The target is a glyoxalase from Xanthomonas, or possibly one domain of it: MPPGKQLQRTNAISVALNVDDNLEAERVYAALADGGQGQLPIAATFWAERFGVCTDRFGVQWLVNSRYRSP

The starting antibody Fv, with each chain numbered sequentially, is: VH: EVQLVESGGGLVQPGGSLRLSCVASGFTFFNLLMNWVRQAPGKGLEWLSYILVFINHTYYADSVKGRFTISRDNAKNSMYLQMNSLRAEDTAVYYCVRHDFGPYKDYLYPISASWGQGTLVTVSS VL: DIVMTQSPLSLPVTPGEPASISCRSSQSYYGGYEIVPDWYLQKPGQSPQLLIYLASKRFSGVPDRFSGSGSGTDFTLKISRVEAEDVGVYYCMQTYYTFTFGQGTRLEIK

Here is the predicted structure of the unmutated complex.
């Protein structure tokens, strides 16, 4: 690489993942967050029984959602 | 500092259409949950719709379901409210609202800490 | 729908005196979670601002003369000593099932 130049990596990828089983959603979230960062720890929300936001070790953001609640 | 600015309000006849915009100022527009709320003159607050920004999930109050559509454009840091089949009772100041989240036991509780200044929609003959 | 009912709807107060506003929810639970309200103040000519969330937690920058309490379906916002800047309309709100507001309580200096 020439001095003063750096290859720009784009890791700005967001993926929504639906996993109906709550325990499986928790396991998937934990696996994705391993070596990464948890922006929102997986928990219940008003729209879903489980929801969490993390960024994996490769910089990919994941939104893990289980069953939607019926309004 | 991120601020929300609504625009697109104005005078429209009954049965007409109008599109409201909400623009977040700043480089990064990361808003998980966005809402539209309205307030008729001299009246209280009425929630209308939310959108989950990275998930294809929207929800509407019964009063506007079928007539209003919430949407977003992440490239422009913008949220929209398309209003069709407008009625006199839709006359109001329209606010966009951004939620943050806080933990509450094993629950992620939405906190409506950011509101725009509002845009006035008047539906009149 | 979860209905939030406020009382009183009009609250004239002498400066320096306490004030209390009631909010009652039509049900105590949604989806296995206890419903607790947020409290907002809309000052004249302004957008609503958050005062209290999760029934009792003061939002950043809110004076400690504001406090929230309650459980079940009955919740209260208290102002220990009303100041002139506290004038406006107070709303309770729930965010558990279709976000709903109380009717508002207009606080005025008498």
């Amino acid at each position: 690489m020439p001095p003063g130049k750096q290859l720009q990596r784009t890791n700005a990828i967001s993926v929504a993942l639906n996993v109906d089983d709550n325990l499986e959603a928790e396991r998937v979230y934990a696996a994705l967050a391993d070596g990464g960062q948890g922006q929102l720890p997986i928990a219940a929300t008003f729209w879903a029984e489980r929801f969490g936001v993390c960024t994996d070790r490769f910089g990919v953001q994941w939104l893990v959602n289980s069953r939607y609640r019926s309004p | 500092e991120v601020q929300l600015v609504e625009s697109g309000g104005g005078l429209v006849q009954p049965g007409g259409s109008l599109r409201l915009s909400c623009v977040a100022s700043g480089f990064t527009f990361f808003n998980l949950l966005m809402n539209w709320v309205r307030q008729a003159p001299g009246k209280g607050l009425e929630w209308l719709s939310y959108i989950l920004v990275f998930i294809n999930h929207t929800y509407y109050a019964d009063s506007v379901k079928g007539r209003f559509t919430i949407s977003r454009d992440n490239a422009k840091n913008s949220m929209y409210l398309q209003m069709n089949s407008l009625r006199a009772e839709d006359t109001a100041v329209y606010y966009c609202v951004r939620h943050d989240f806080g933990p509450y036991k094993d629950y992620l509780y939405p906190i409506s800490a950011s509101w725009g200044q509002g845009t006035l929609v008047t539906v009149s003959s | 729908d979860i209905v939030m009912t406020q009382s009183p709807l009009s609250l004239p107060v002498t400066p320096g005196e306490p004030a209390s506003i009631s909010c009652r929810s039509s049900q105590s639970y949604y989806g296995g979670y206890e419903i607790v309200p947020d409290w907002y103040l809309q000052k004249p000519g302004q957008s609503p601002q958050l005062l209290i969330y999760l029934a009792s937690k003061r939002f950043s920058g809110v004076p400690d003369r504001f406090s929230g309490s309650g459980s079940g379906t009955d919740f209260t916002l208290k102002i220990s000593r009303v100041e002139a800047e506290d004038v406006g309309v107070y709303y309770c709100m729930q965010t558990y099932y279709t976000f709903t507001f109380g009717q508002g309580t207009r606080l005025e200096i008498k």

All structures and binding effects here come from a prediction model, and none from a laboratory test.

The first step combines heavy-chain D106M and L108I with light-chain Y33W, and the model finds the result about as likely to bind as the start. In CDR-H3, I108 keeps leucine's contacts with target L40, A43, T45 and F51 and its backbone hydrogen bond to A44, while M106 loses aspartate's backbone bond to A44. The larger W33 moves from A44 to T45 and F46, but heavy-chain Y107 and P110 let go of F46. Gains and losses may cancel, and the start remains the incumbent, the best design so far.

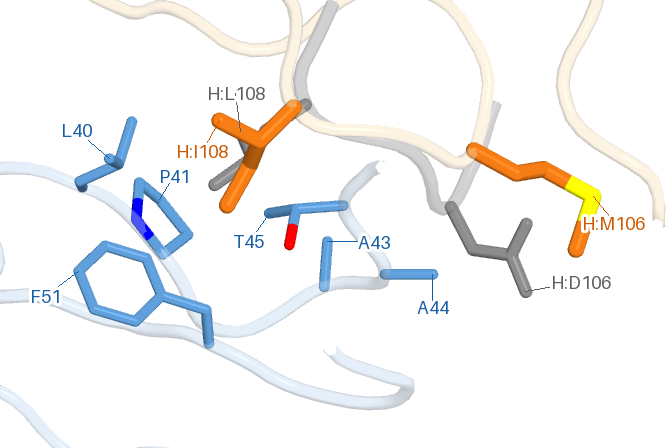
Heavy-chain L108I and D106M, with old side chains in gray, new ones in orange, and target residues including L40, A44 and F51 in blue. Throughout, dashed lines are the polar contacts of just the one model drawn; the text follows the consensus of the predictions, so the two can differ.

Heavy-chain L32I and L52W make the antibody far less likely to bind, by the model. Both leucines lie against target W47, and L32 also meets F51. The mutant cannot be placed reliably, so there are no new contacts to read. Extra bulk or altered branching might crowd these rings, but that is a guess.

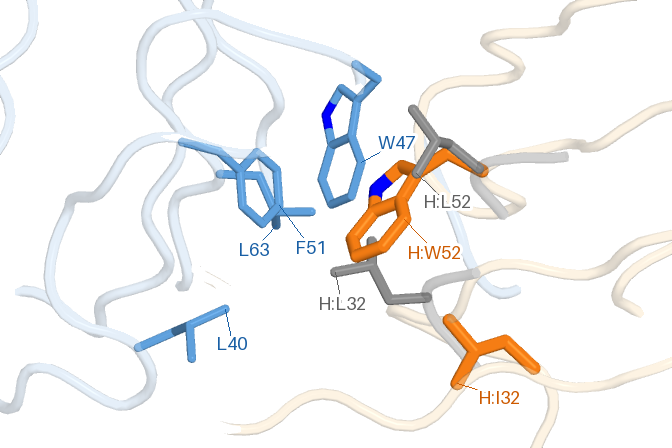
Heavy-chain L52W and L32I near target L40, W47, F51 and L63.

With heavy-chain Y107F and L108I plus light-chain Y97W, the model calls binding more likely, and this becomes the incumbent. The antibody settles differently. I108 again preserves leucine's contacts, while F107 keeps A44 but loses T45 and tyrosine's hydrogen bond to the F46 backbone. In CDR-L3, where tyrosine reached only target P71, tryptophan spans F46, W47, R69, S70 and P71. That broad ring is a plausible source of the gain, though no mutation is tested alone.

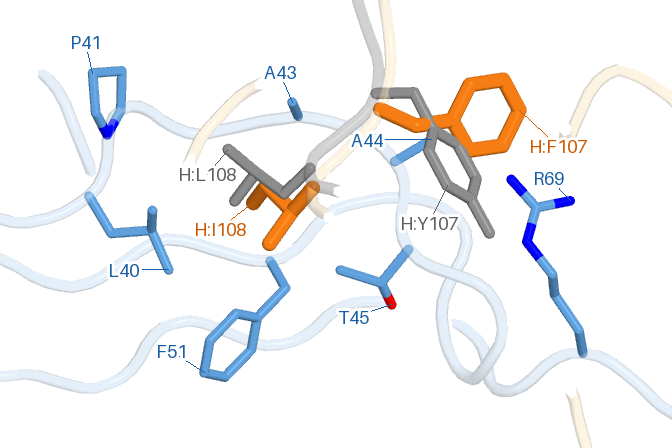
Heavy-chain L108I and Y107F among target L40, A43, A44, T45, F51 and R69.

Next come heavy-chain F30N, F107Y and I108L, which leave binding far less likely in the model. Small, polar N30 gives up phenylalanine's contacts with target V53 and Q61. In a rearranged complex, Y107 takes over L40 and A43, while L108 meets only A44 and T45. Both the lost CDR-H1 ring and the displaced CDR-H3 could contribute.

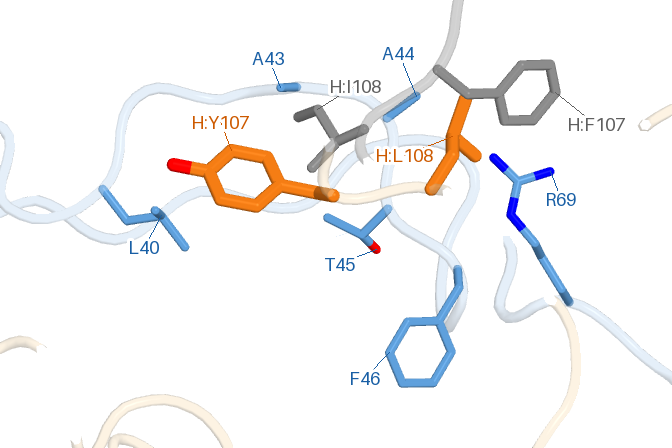
Heavy-chain I108L and F107Y near target L40 and A43 through F46, with the old binder laid onto the new pose.

Heavy-chain F107Y and I108V leave the modelled likelihood of binding essentially unchanged, so the incumbent stays. Y107 touches target A44 just as phenylalanine does. The shorter V108 loses A43 and F51 but keeps L40, T45 and the A44 bond, adding a backbone hydrogen bond to T45. Heavy-chain F101 picks up F51, perhaps compensating.

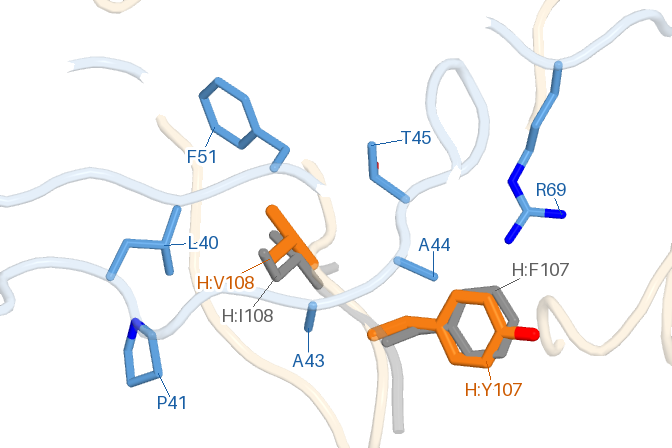
Heavy-chain I108V and F107Y beside target L40, A44, T45 and F51.

Combining heavy-chain Y59G and I108V with light-chain W97L makes binding far less likely, by the model. Glycine removes the ring resting against target P71, and L97 retains only F46 from tryptophan's wide footprint. V108 again falls short of A43 and F51. Since valine was tolerated in the previous step, uncovering the target's C-terminal stretch seems the likelier cause.

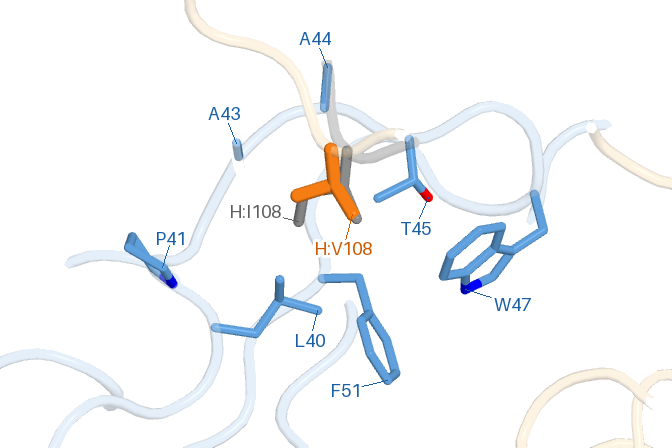
Heavy-chain I108V with target L40, A43, A44, T45 and F51.

The model rates heavy-chain F101W, P103V and I108V less likely to bind. W101 keeps target W47 and adds L40, V103 loses proline's faint contact with L40, and V108 gives up A43 and F51. The antibody also repositions. A larger ring or the loss of proline's rigidity may disturb CDR-H3, but the contacts do not settle it.

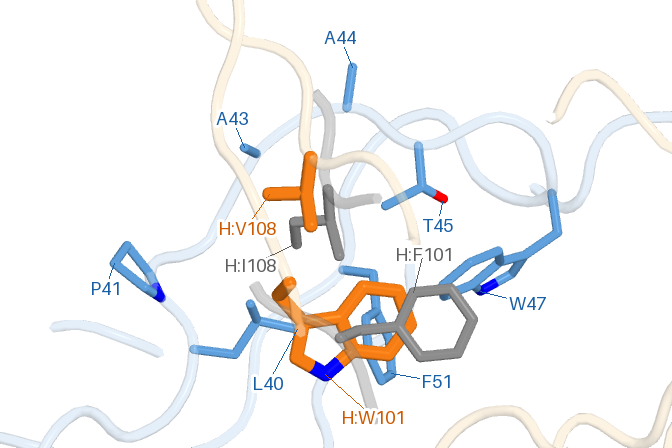
Heavy-chain I108V and F101W near target L40, T45, W47 and F51.

Heavy-chain L52M, F107K and I108W give a design that is less likely to bind, by the model. M52 still meets target W47, and K107 still meets A44. W108 gains P41, including a hydrogen bond to its backbone, but loses F51. The new bond may not repay that loss, or the cost of putting a charged lysine near target R69.

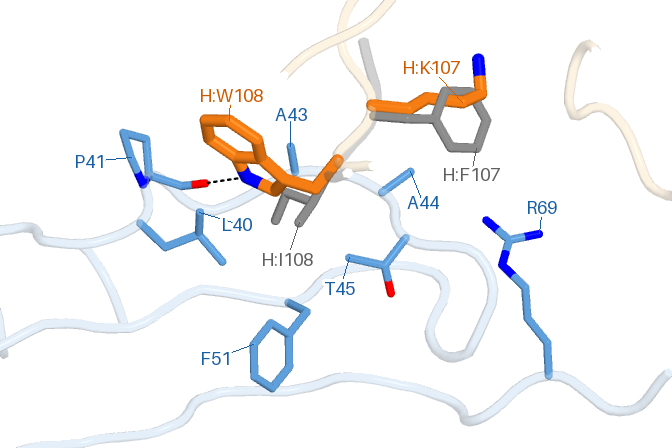
Heavy-chain I108W and F107K around target P41, A44, F51 and R69.

After heavy-chain F30N and Y104L with light-chain T98V, binding is predicted to be less likely. Position 104 has no lasting contact either way, and V98 only grazes target F46. N30 again abandons V53 and Q61, while heavy-chain F54 loses F51 and light-chain Y33 loses T45 and F46. This second setback with F30N suggests the ring matters.

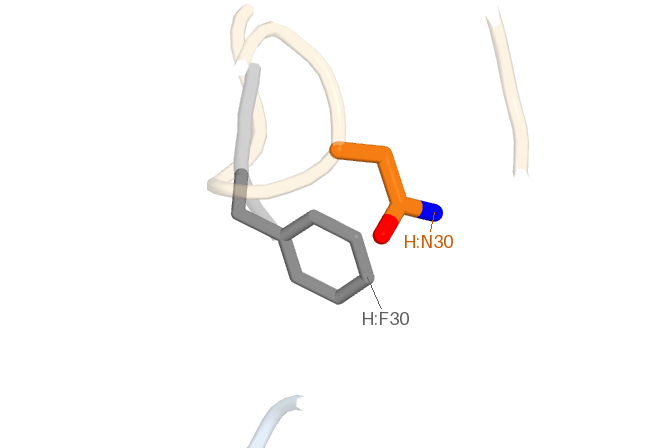
Heavy-chain F30N, with the old binder laid onto the new pose and no target residue close enough to draw.

Heavy-chain F54A, D106S and F107Y are far less likely to bind, by the model. In CDR-H2, F54 covers F51, L63 and N65 on the target's strands, whereas alanine reaches only L63. S106 is as peripheral as aspartate, and Y107 gains T45 and a hydrogen bond to the F46 backbone. Stripping nonpolar cover from the strands is the most plausible explanation.

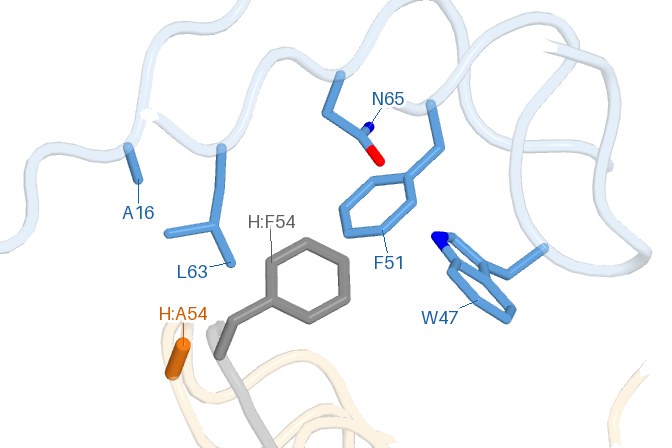
Heavy-chain F54A facing target A16, W47, F51, L63 and N65.

For heavy-chain H57L with light-chain W97M, the model finds binding more likely, and both mutations enter the incumbent. H57 has no persistent contact in the outgoing design, while leucine sits against target Y68. Flexible M97 loses W47 but keeps F46, R69, S70 and P71, much more than leucine managed there. The new nonpolar contact with Y68 may drive the gain.

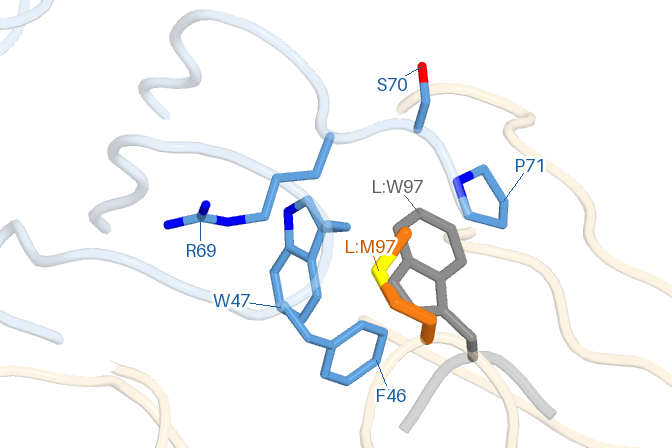
Light-chain W97M alongside target F46, W47, R69, S70 and P71.

Heavy-chain D106V and I108A make predicted binding far less likely. V106 gains a backbone hydrogen bond to target A44, and A108 keeps its own, but isoleucine's contacts with L40, A43, T45 and F51 all vanish. Light-chain Y33 also leaves T45 and F46. Backbone pairing apparently cannot replace a side chain filling this nonpolar patch.

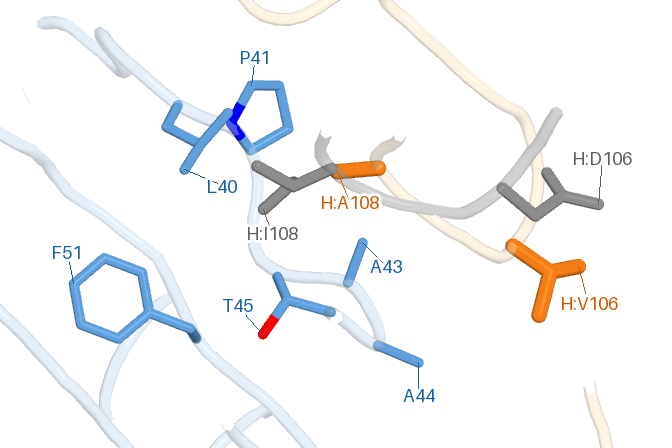
Heavy-chain I108A and D106V by target L40, A43, A44, T45 and F51.

A step with heavy-chain F30W and F54M and light-chain T95Q comes out far less likely to bind, by the model. W30 leaves target Q39, V53 and Q61 and merely brushes S14. M54 keeps L63 and gains S14 but loses W47 and F51, while position 95 stays marginal to F46. Being hydrophobic seems insufficient at 30 and 54, where phenylalanine's shape may matter.

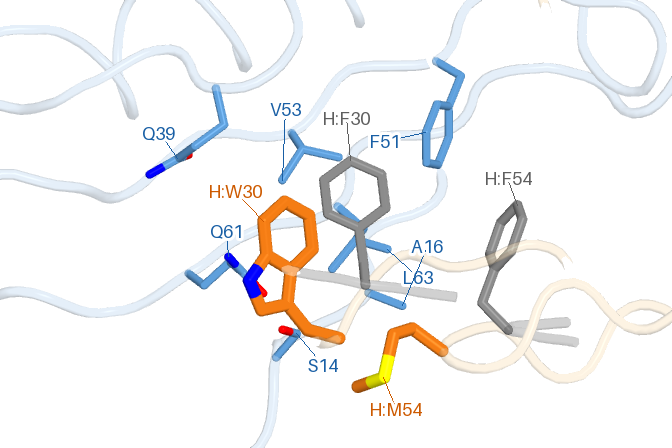
Heavy-chain F54M and F30W near target S14, F51, V53, Q61 and L63.

Light-chain Y30V, G31K and M97W are more likely to bind in the model, giving a new incumbent. In CDR-L1, neither old residue holds the target. V30 now skims R69, and K31 hydrogen bonds to R69 through its own backbone, to S70, and to the backbones of S70 and P71. W97 trades R69 for W47 and bonds to the F46 backbone. Heavy-chain F30 also relocates to S14, V15 and A16. The polar network is an attractive explanation, though the credit cannot be divided.

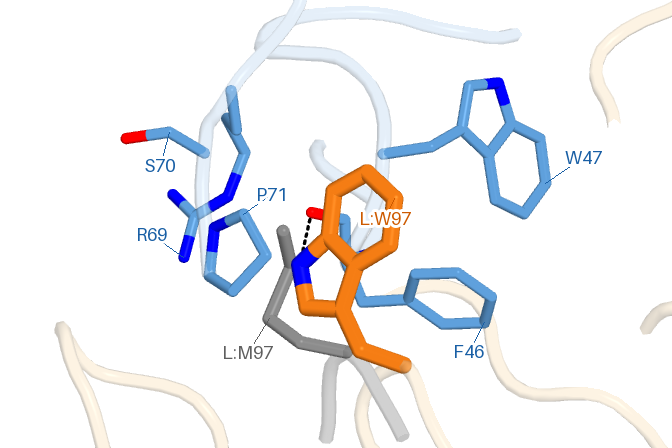
Light-chain M97W against target F46, W47, R69, S70 and P71.

By the model, heavy-chain F101Y with light-chain K31N is less likely to bind. Y101 keeps target W47 but loses F51, and N31 makes none of lysine's hydrogen bonds. Asparagine may be too short to reach the target's tail, and the added hydroxyl may suit the aromatic patch poorly.

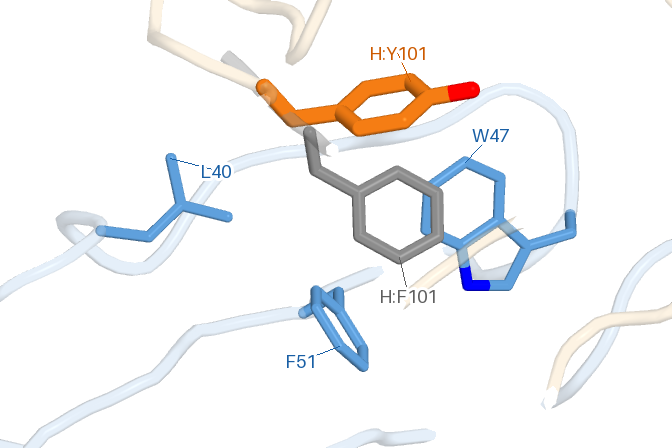
Heavy-chain F101Y next to target L40, W47 and F51.

Heavy-chain N31I and L33V together with light-chain K31R also make modelled binding less likely. I31 loses target L63, the shorter V33 loses F46, and heavy-chain F30 leaves S14, V15 and A16. Arginine keeps the bonds to the S70 and P71 backbones but not lysine's others. It may be only a partial substitute, although the CDR-H1 losses could also explain the drop.

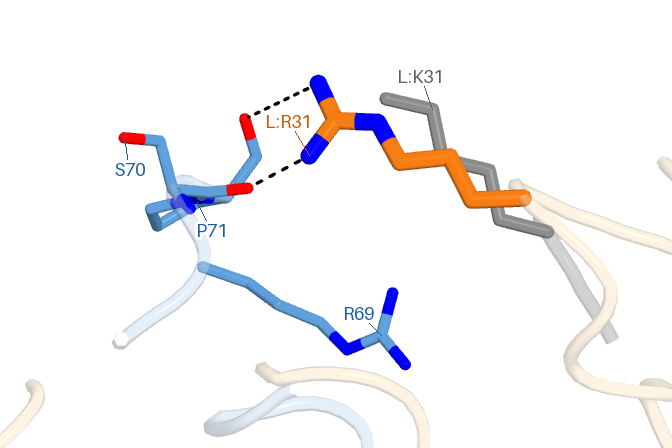
Light-chain K31R beside target R69, S70 and P71.

With heavy-chain F27E and L52T and light-chain T95W, the model considers binding far less likely. Small, polar T52 loses target W47, while W95 gains F46 and W47. The antibody reorients, and heavy-chain F30 moves off S14, V15 and A16. Position 27 holds no target residue either way, though a charge there might unsettle CDR-H1. Added aromatic contact does not rescue this combination.

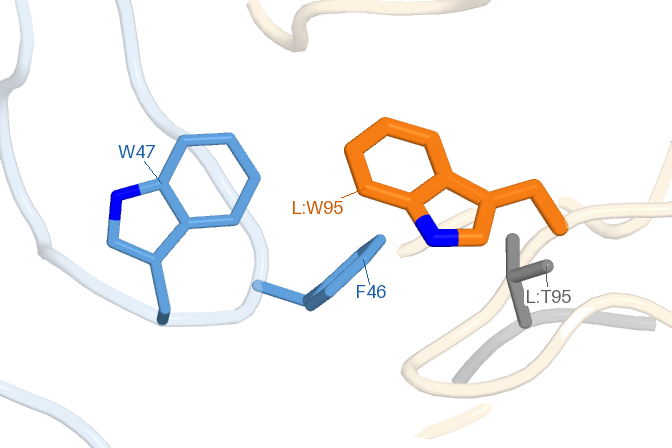
Light-chain T95W with target F46 and W47.

Heavy-chain L57S and F107L yield a design far less likely to bind, by the model. Serine loses leucine's contacts with target W47 and Y68, and L107 keeps A44 but loses T45 and R69. The binding position changes too. Both mutations shrink a nonpolar surface, so either could be responsible.

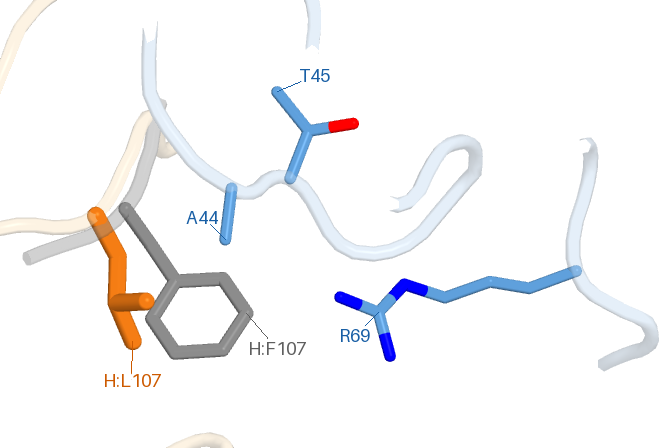
Heavy-chain F107L near target A44, T45 and R69.

The best design overall carries heavy-chain H57L, Y107F and L108I and light-chain Y30V, G31K and Y97W. The model is confident in its interface and finds it far more likely to bind than the start.

Its sequence is: VH: EVQLVESGGGLVQPGGSLRLSCVASGFTFFNLLMNWVRQAPGKGLEWLSYILVFINLTYYADSVKGRFTISRDNAKNSMYLQMNSLRAEDTAVYYCVRHDFGPYKDFIYPISASWGQGTLVTVSS VL: DIVMTQSPLSLPVTPGEPASISCRSSQSYVKGYEIVPDWYLQKPGQSPQLLIYLASKRFSGVPDRFSGSGSGTDFTLKISRVEAEDVGVYYCMQTYWTFTFGQGTRLEIK

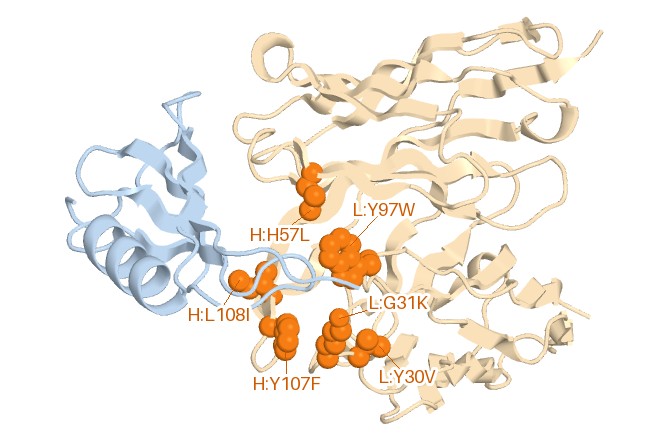
The whole final complex, with the target pale blue, the binder pale orange, and side chains that differ from the start as orange spheres.

For this target, the predictions favor close nonpolar cover of F46, W47 and F51, supplied by heavy-chain L33, Y50, L52, F54, F101 and P110 and light-chain Y33, Y96 and W97. Heavy-chain 108 suits a medium aliphatic side chain such as isoleucine, filling the patch at target L40, A43 and T45 while its backbone pairs with A44. Beside it, 107 does best with an aromatic ring. Phenylalanines at heavy-chain 30 and 54 cover the strands around A16 and L63, and leucine at 57 meets Y68. At the target's R69 to P71 tail, the model prefers a broad or long side chain at light-chain 97 and a hydrogen-bonding lysine at light-chain 31.

With the caveat that mutations are always tested in groups, the predictions argue against small or polar replacements at heavy-chain 30, 52, 54 and 57, and against alanine at 108. Extra bulk is no remedy either, since tryptophan at heavy-chain 30, 52, 101 or 108 appears only in designs predicted to be less likely to bind.